# Reshaping a helical minibinder against an isochorismatase-like domain

The target was an isochorismatase-like domain-containing protein, and the starting design was a 66-residue minibinder with two helices joined by a loop.

Target sequence: MLKLNPKTTALVLIDLQEGILPFAQAPHNAYDVITRSAKLAERFREAQSTVVLVRVGWSPDFTDALRQPVDAAHGGAALPENWWNFPAALGVQPGDINVTKRQWGAFYGTDLELQLRRRGVDTLVLGGIATNMGVESTARNAWELGFNLIVAEDMCSTASREQHEASVNWIFPRIARVRQCDEVIAAL

Starting design: MKKFSLEELEAIFEMMNDFFSPFFYELFFSNGGGDDDGDELIQLYFDAYSELFKIMVELQKEYEKQ

Predicted complex (target, then binder):
Amino acid sequence: MLKLNPKTTALVLIDLQEGILPFAQAPHNAYDVITRSAKLAERFREAQSTVVLVRVGWSPDFTDALRQPVDAAHGGAALPENWWNFPAALGVQPGDINVTKRQWGAFYGTDLELQLRRRGVDTLVLGGIATNMGVESTARNAWELGFNLIVAEDMCSTASREQHEASVNWIFPRIARVRQCDEVIAAL
Amino acid sequence: MKKFSLEELEAIFEMMNDFFSPFFYELFFSNGGGDDDGDELIQLYFDAYSELFKIMVELQKEYEKQ
């Protein structure tokens, strides 16, 4: 049975922003991801637990993006005007911590670890978009930094079921406890 | 205005994902980005997606009040 200490557990939601929602195609659609995340975030706030909202993006000229040679390079499309907005359904509150990242991992080059450590957080509940990219990169980093990690699988999504299941079945069980949103709600 | 059932709205949302998302992935991540026509199409897609998402949220609230 999962038990979580509200004083030392933080919710970390990856890239639940309007520009990213269309990338949440499978297995959980963007509506389910957002509504489950909003429900869990409200439960965390009621418990006075830390809620972190991570966003990703770049300057219009993309000079702060990773541009090393790769086999599947980004095309360089301009970010839409609503790229950065939180959807209203997410229910963002002034007390939430905001972190901006410029790559998959939420810890690299950000104040995420500082915010968590100064609040005495030792356990993360992680969800967001995309399961096998920003979520997995953040999960791997959190584990190597010594955080206890819970991945709320039904609050994650990506481009295909196969990509999601690769992370959930082969990576996350080795670095986290994989749970559903309602199990986490019940654990607080 | 026609009121969609939750099931109908979910089907519309999934159809949008199935039909438009592949074009969006190619346009956004391919070499087609960065010209005026491509960027306008991307913005129109995001605007439409955001409006459908808002409608889905409002319809869900109506169902929960019953």

The binder's first helix laid Phe24, Tyr25, Phe28 and Phe29 around target Phe23, while its Phe13 and Glu14 met target Asn29. Along the second helix, Gln43, Phe46, Tyr49 and Phe53 ran from target Pro80, past Pro22 and Leu21, to Tyr31 and Ile34.

All structures and outcomes here were computed predictions, and none was tested experimentally. Each candidate was made from, and compared with, the best design so far, called the template.

## The patch around target Leu21

Introducing E14L and F53D was predicted to lower binding. Binder Glu14 had hydrogen-bonded to target Asn29, and binder Phe53 had rested on target Leu21, Ala30, Tyr31 and Ile34. The candidate had no reliable placement on the target. A carboxylate would be costly to bury in that nonpolar patch, though the lost hydrogen bond may also have mattered.

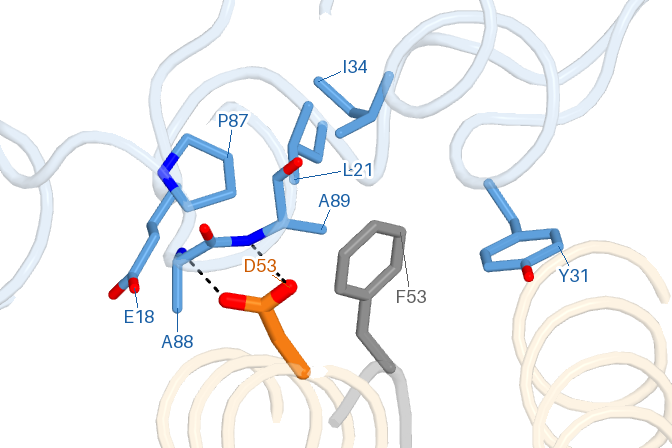
F53D near target Leu21, Tyr31 and Ile34, with the old side chain gray, the new one orange and target residues blue. In every panel, a dashed line is a polar contact in that particular model; the text follows the consensus of the predictions, so the two can differ.

In the presence of N17S and F53M, modelled binding appeared diminished, and the binder's position was uncertain. Binder Asn17 had only grazed target Ala24, which made the loss of the Phe53 ring the likelier cause. Methionine is also hydrophobic, so its shape or flexibility may have been at fault, but the two replacements were not separated.

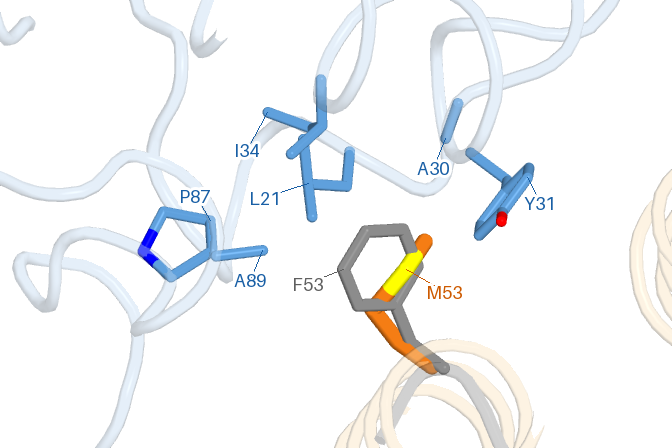
F53M with target Leu21, Ala30, Tyr31 and Ile34.

## The aromatic contacts near target Phe23 and Tyr31

The F29Y and Y49F candidate was predicted to bind about as strongly as the template. Binder Tyr29 kept the contact with target His74 but lost that with Phe23. Binder Phe49 gave up a hydrogen bond to the backbone of target Leu21, stayed against Leu21 and Pro22, and reached Ala30. Either both changes were mild or they offset each other. Neither was kept.

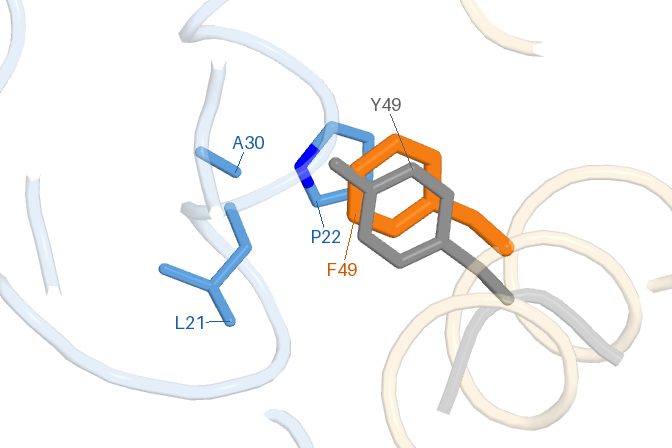
Y49F with target Leu21, Pro22 and Ala30.

The predicted binding outcome for E14W and F29R, relative to the template, was a loss. No dependable complex emerged. A bulky indole had replaced the binder's hydrogen-bonding partner for target Asn29, and a flexible, charged chain had replaced the ring against target Phe23 and His74. Either could have been responsible.

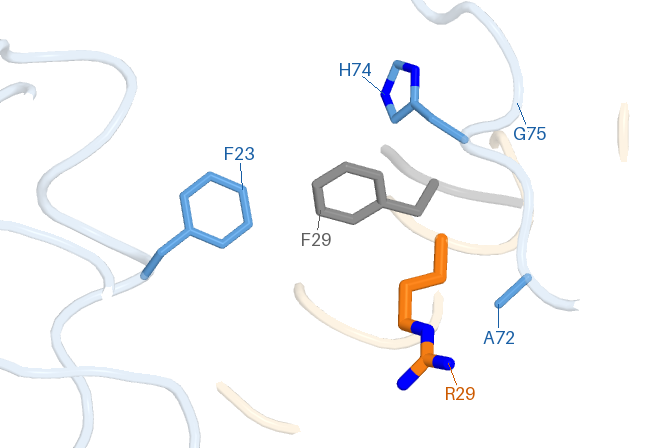
F29R with target Phe23, His74 and Gly75.

Carrying L6F and F53I, the modelled complex appeared more stable than the template. Binder Leu6 had made no lasting contact, whereas Phe6 lay against target Tyr31. Ile53 retained only target Leu21 from the broader Phe53 patch. Elsewhere, binder Phe46 gained target Phe23 and binder Tyr49 gained Ala30, while a few first-helix contacts lapsed. The new ring and the smaller side chain may together have let the helices settle differently. This candidate became the template.

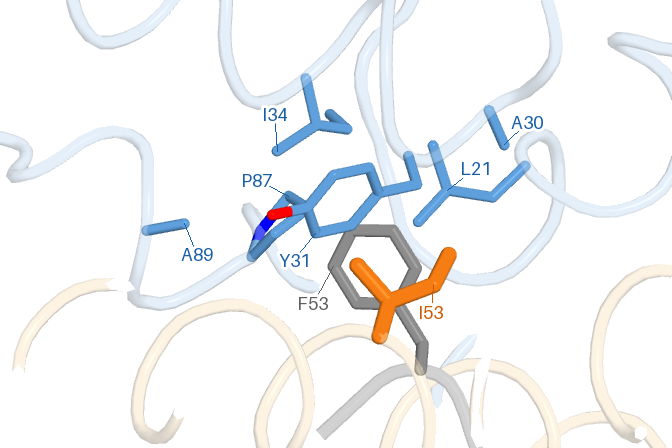
F53I with target Leu21, Ala30, Tyr31 and Ile34.

## The first helix

Introducing F29D was predicted to lower binding sharply, and the binder could no longer be placed with confidence. Binder Phe29 had packed against target Phe23 and His74, with a backbone-to-backbone hydrogen bond to Gly75. A short, charged aspartate could not cover the same surface. Together with the earlier tyrosine and arginine candidates, this suggested a preference for an aromatic ring.

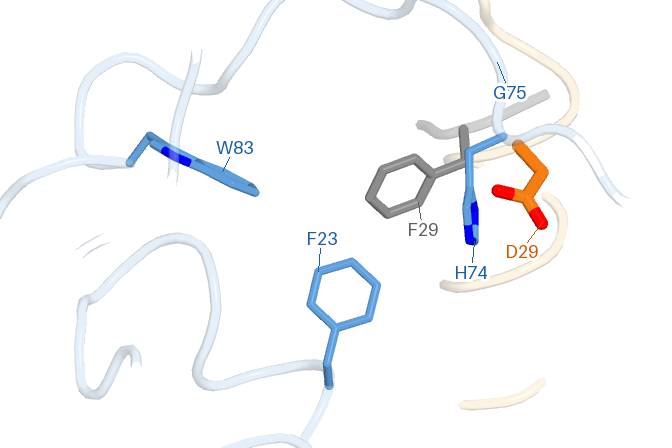
F29D with target Phe23, His74, Gly75 and Trp83.

In the presence of F28Y and I53Q, predicted binding appeared greatly diminished, with no trustworthy arrangement of the chains. Binder Phe28 had nestled among target Ala77, Leu79, Pro80 and Trp83, and binder Ile53 had touched target Leu21. Both replacements put polar groups into largely nonpolar surroundings, so either might have paid for shedding water without finding a partner.

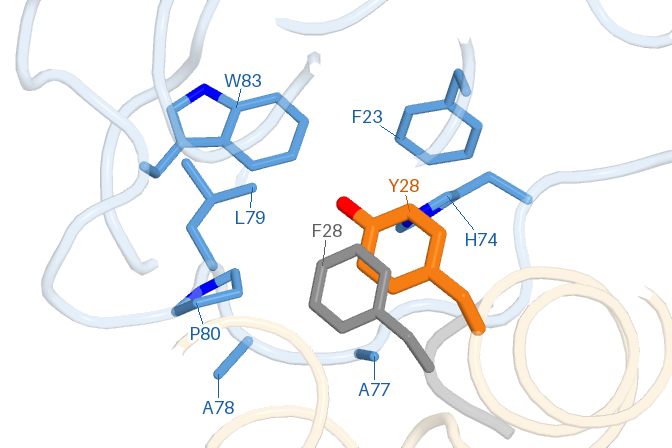
F28Y with target Ala77, Leu79, Pro80 and Trp83.

The F13W candidate was predicted to bind far less strongly than the template. Binder Phe13 had sat against target Asn29 and Tyr31, and with tryptophan the model found no convincing fit. Since aromatic character was preserved, the larger indole was probably too bulky or the wrong shape.

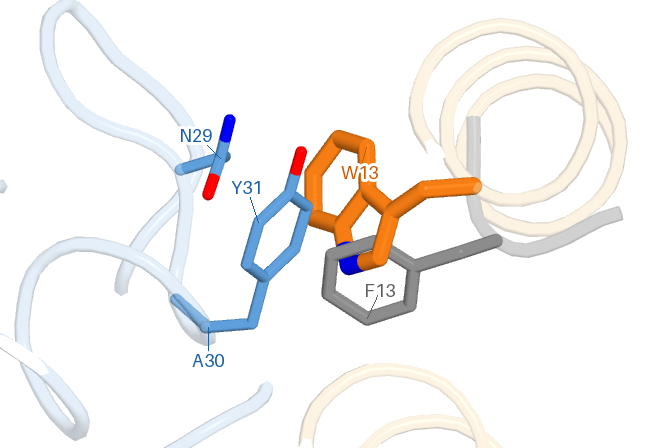
F13W with target Asn29, Ala30 and Tyr31.

## The second helix and target residues 78 to 82

The computed binding outcome for Q43K was a loss against the template. Binder Gln43 had packed on target Pro80 and Glu81 and hydrogen-bonded to the Glu81 backbone. Lysine held no stable contact, despite the nearby acid. Farther along, binder Gln60 gained hydrogen bonds to target Asp32 and Thr35, but binder Tyr49 and Ser50 lost packing. Releasing this end of the helix may have shifted the rest.

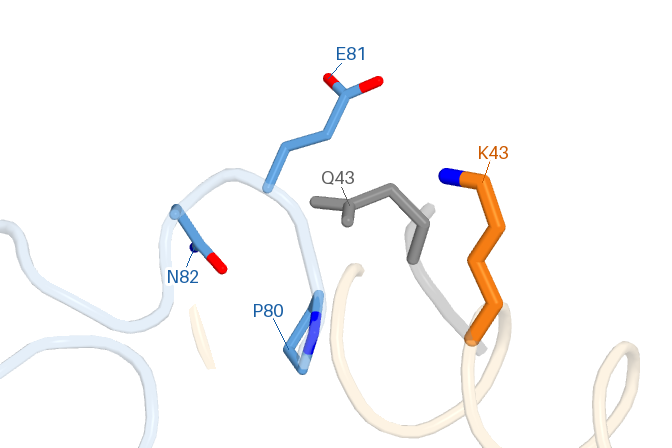
Q43K with target Pro80, Glu81 and Asn82.

Carrying G32H and S50D, the predicted complex appeared much less stable than the template, and its geometry was unresolved. Binder Gly32, in the loop, had brushed target residues 75 to 77. Binder Ser50 had lain against target Glu18 and hydrogen-bonded to Asn82. Aspartate could have repelled Glu18, while histidine could have crowded or stiffened the loop.

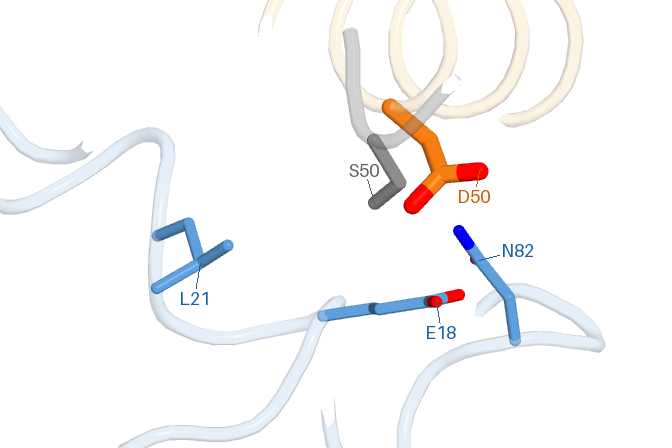
S50D with target Glu18, Leu21 and Asn82.

Introducing D39Q and K54T was predicted to raise binding substantially. Neither binder Asp39 nor Lys54 had a persistent target contact in the template. Afterwards, Gln39 just reached target Ala78 and Thr54 still had none, so the contacts did not explain the gain. Both replacements removed a charge, but their contributions were not separated. The pair was carried forward in the new template.

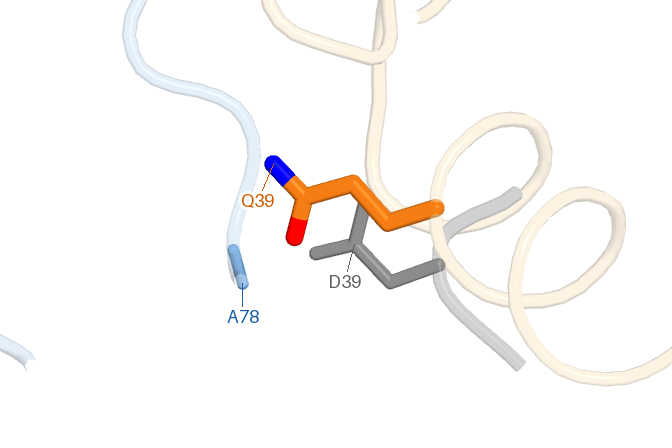
D39Q with target Ala78.

## The surface around target Glu18 and Pro22

In the presence of F46Y and D47R, modelled binding appeared severely diminished, and no credible docking remained. Binder Phe46 had covered target Gly19, Pro22, Phe23 and Pro80, with its backbone hydrogen-bonded to Asn82. Binder Asp47 had only skimmed Asn82. The candidate thus added a hydroxyl at a closely packed position and reversed the charge beside it.

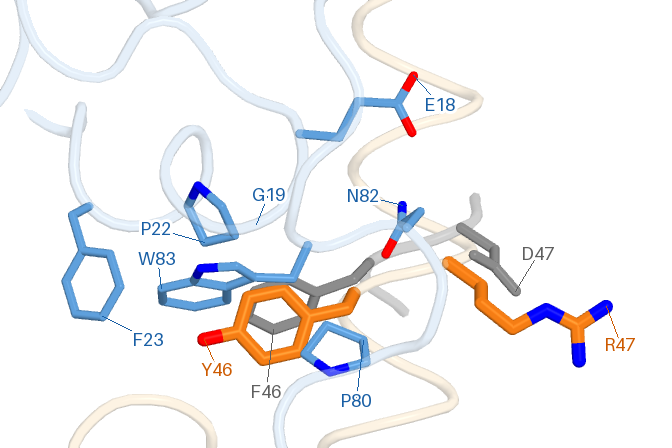
F46Y and D47R with target Glu18, Gly19, Pro22, Phe23, Pro80 and Asn82.

With F46Y alone, the candidate was predicted to bind less strongly than the template. Binder Tyr46 reached target Glu18 and hydrogen-bonded to the Gly19 backbone, but lost the Phe23 packing and the bond to Asn82. Binder Ile53 also left target Ala30. Accommodating the hydroxyl may have displaced the ring. The loss was smaller than for the pair, suggesting that D47R had added to it.

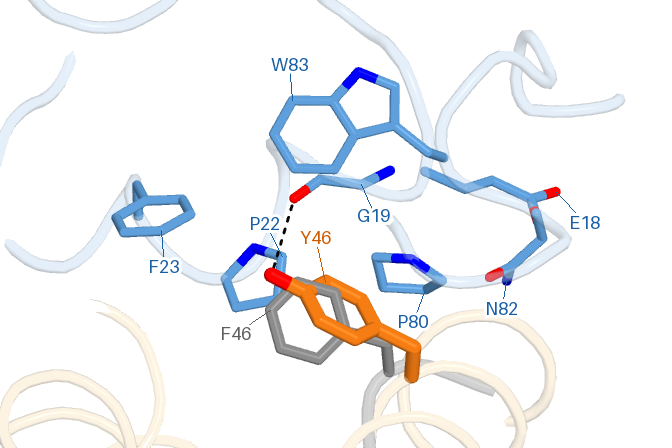
F46Y with target Glu18, Gly19, Pro22, Phe23 and Pro80.

## The edges at target Asn29 and Pro80

The predicted binding outcome for E14D was a wash, and the template was retained. Binder Glu14 no longer made a steady target contact by this stage, and Asp14 only glanced target Asn29. Shortening a peripheral side chain while keeping its charge apparently mattered little.

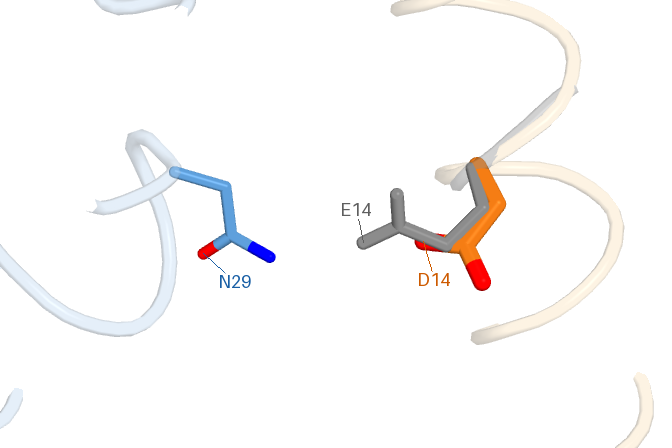
E14D with target Asn29.

Carrying Q43R, the computed complex appeared more stable than the template. Binder Arg43 kept the packing on target Pro80, gave up the Glu81 contacts, and hydrogen-bonded through its backbone to Asn82. Binder Ser21 and Tyr45 gained contacts with target Pro22, while binder Phe46 lost its bond to Asn82 and Ile53 left Leu21. Lysine had detached here in an earlier template, so continued contact with Pro80 seemed a better explanation than positive charge. The replacement was kept.

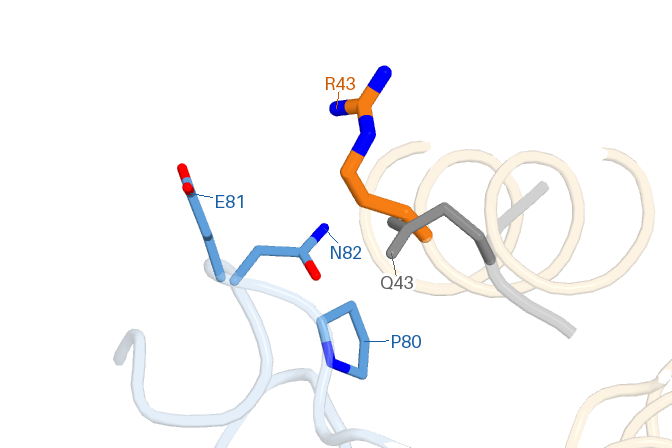
Q43R with target Pro80, Glu81 and Asn82.

## What the target favored

The best design overall carried L6F, D39Q, Q43R, F53I and K54T. It was predicted to bind far better than the start, with a confidently modelled interface.

Final design: MKKFSFEELEAIFEMMNDFFSPFFYELFFSNGGGDDDGQELIRLYFDAYSELITIMVELQKEYEKQ

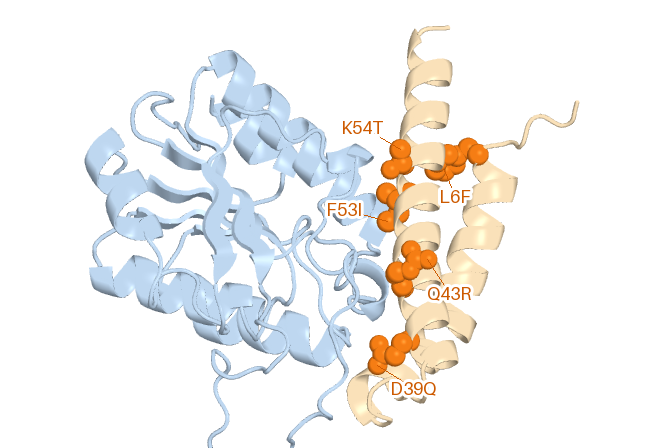
The whole final complex, with the target pale blue, the binder pale orange and side chains that differ from the start as orange spheres.

The predictions favored a mostly nonpolar interface built on aromatic rings. Binder Phe46 spanned target Pro22, Phe23, Pro80 and Trp83, and binder Phe13 met target Asn29 and Tyr31. Phenylalanine was preferred to tyrosine at the former and to tryptophan at the latter. Binder position 29 favored a ring against target His74, with Phe28 nearby on target Trp83 and Tyr49 over Leu21 and Pro22.

Around target Tyr31, the favored pairing was binder Phe6 with Ile53, which finally rested on target Ala30, Tyr31 and Ile34. At binder position 43, the predictions favored a side chain that stayed on target Pro80, with arginine best. Binder Ser50 offered target Glu18 a small, neutral hydrogen-bond partner, and neutral Gln39 and Thr54 were favored together for reasons that remained unclear.

The clearest replacements to avoid, by these predictions, were aspartate at binder position 29, lysine at 43, and larger aromatics at 13 and 46. Polar groups at 28 or 53, methionine at 53 and an acid at 50 were also suspect, though each was seen only alongside another replacement.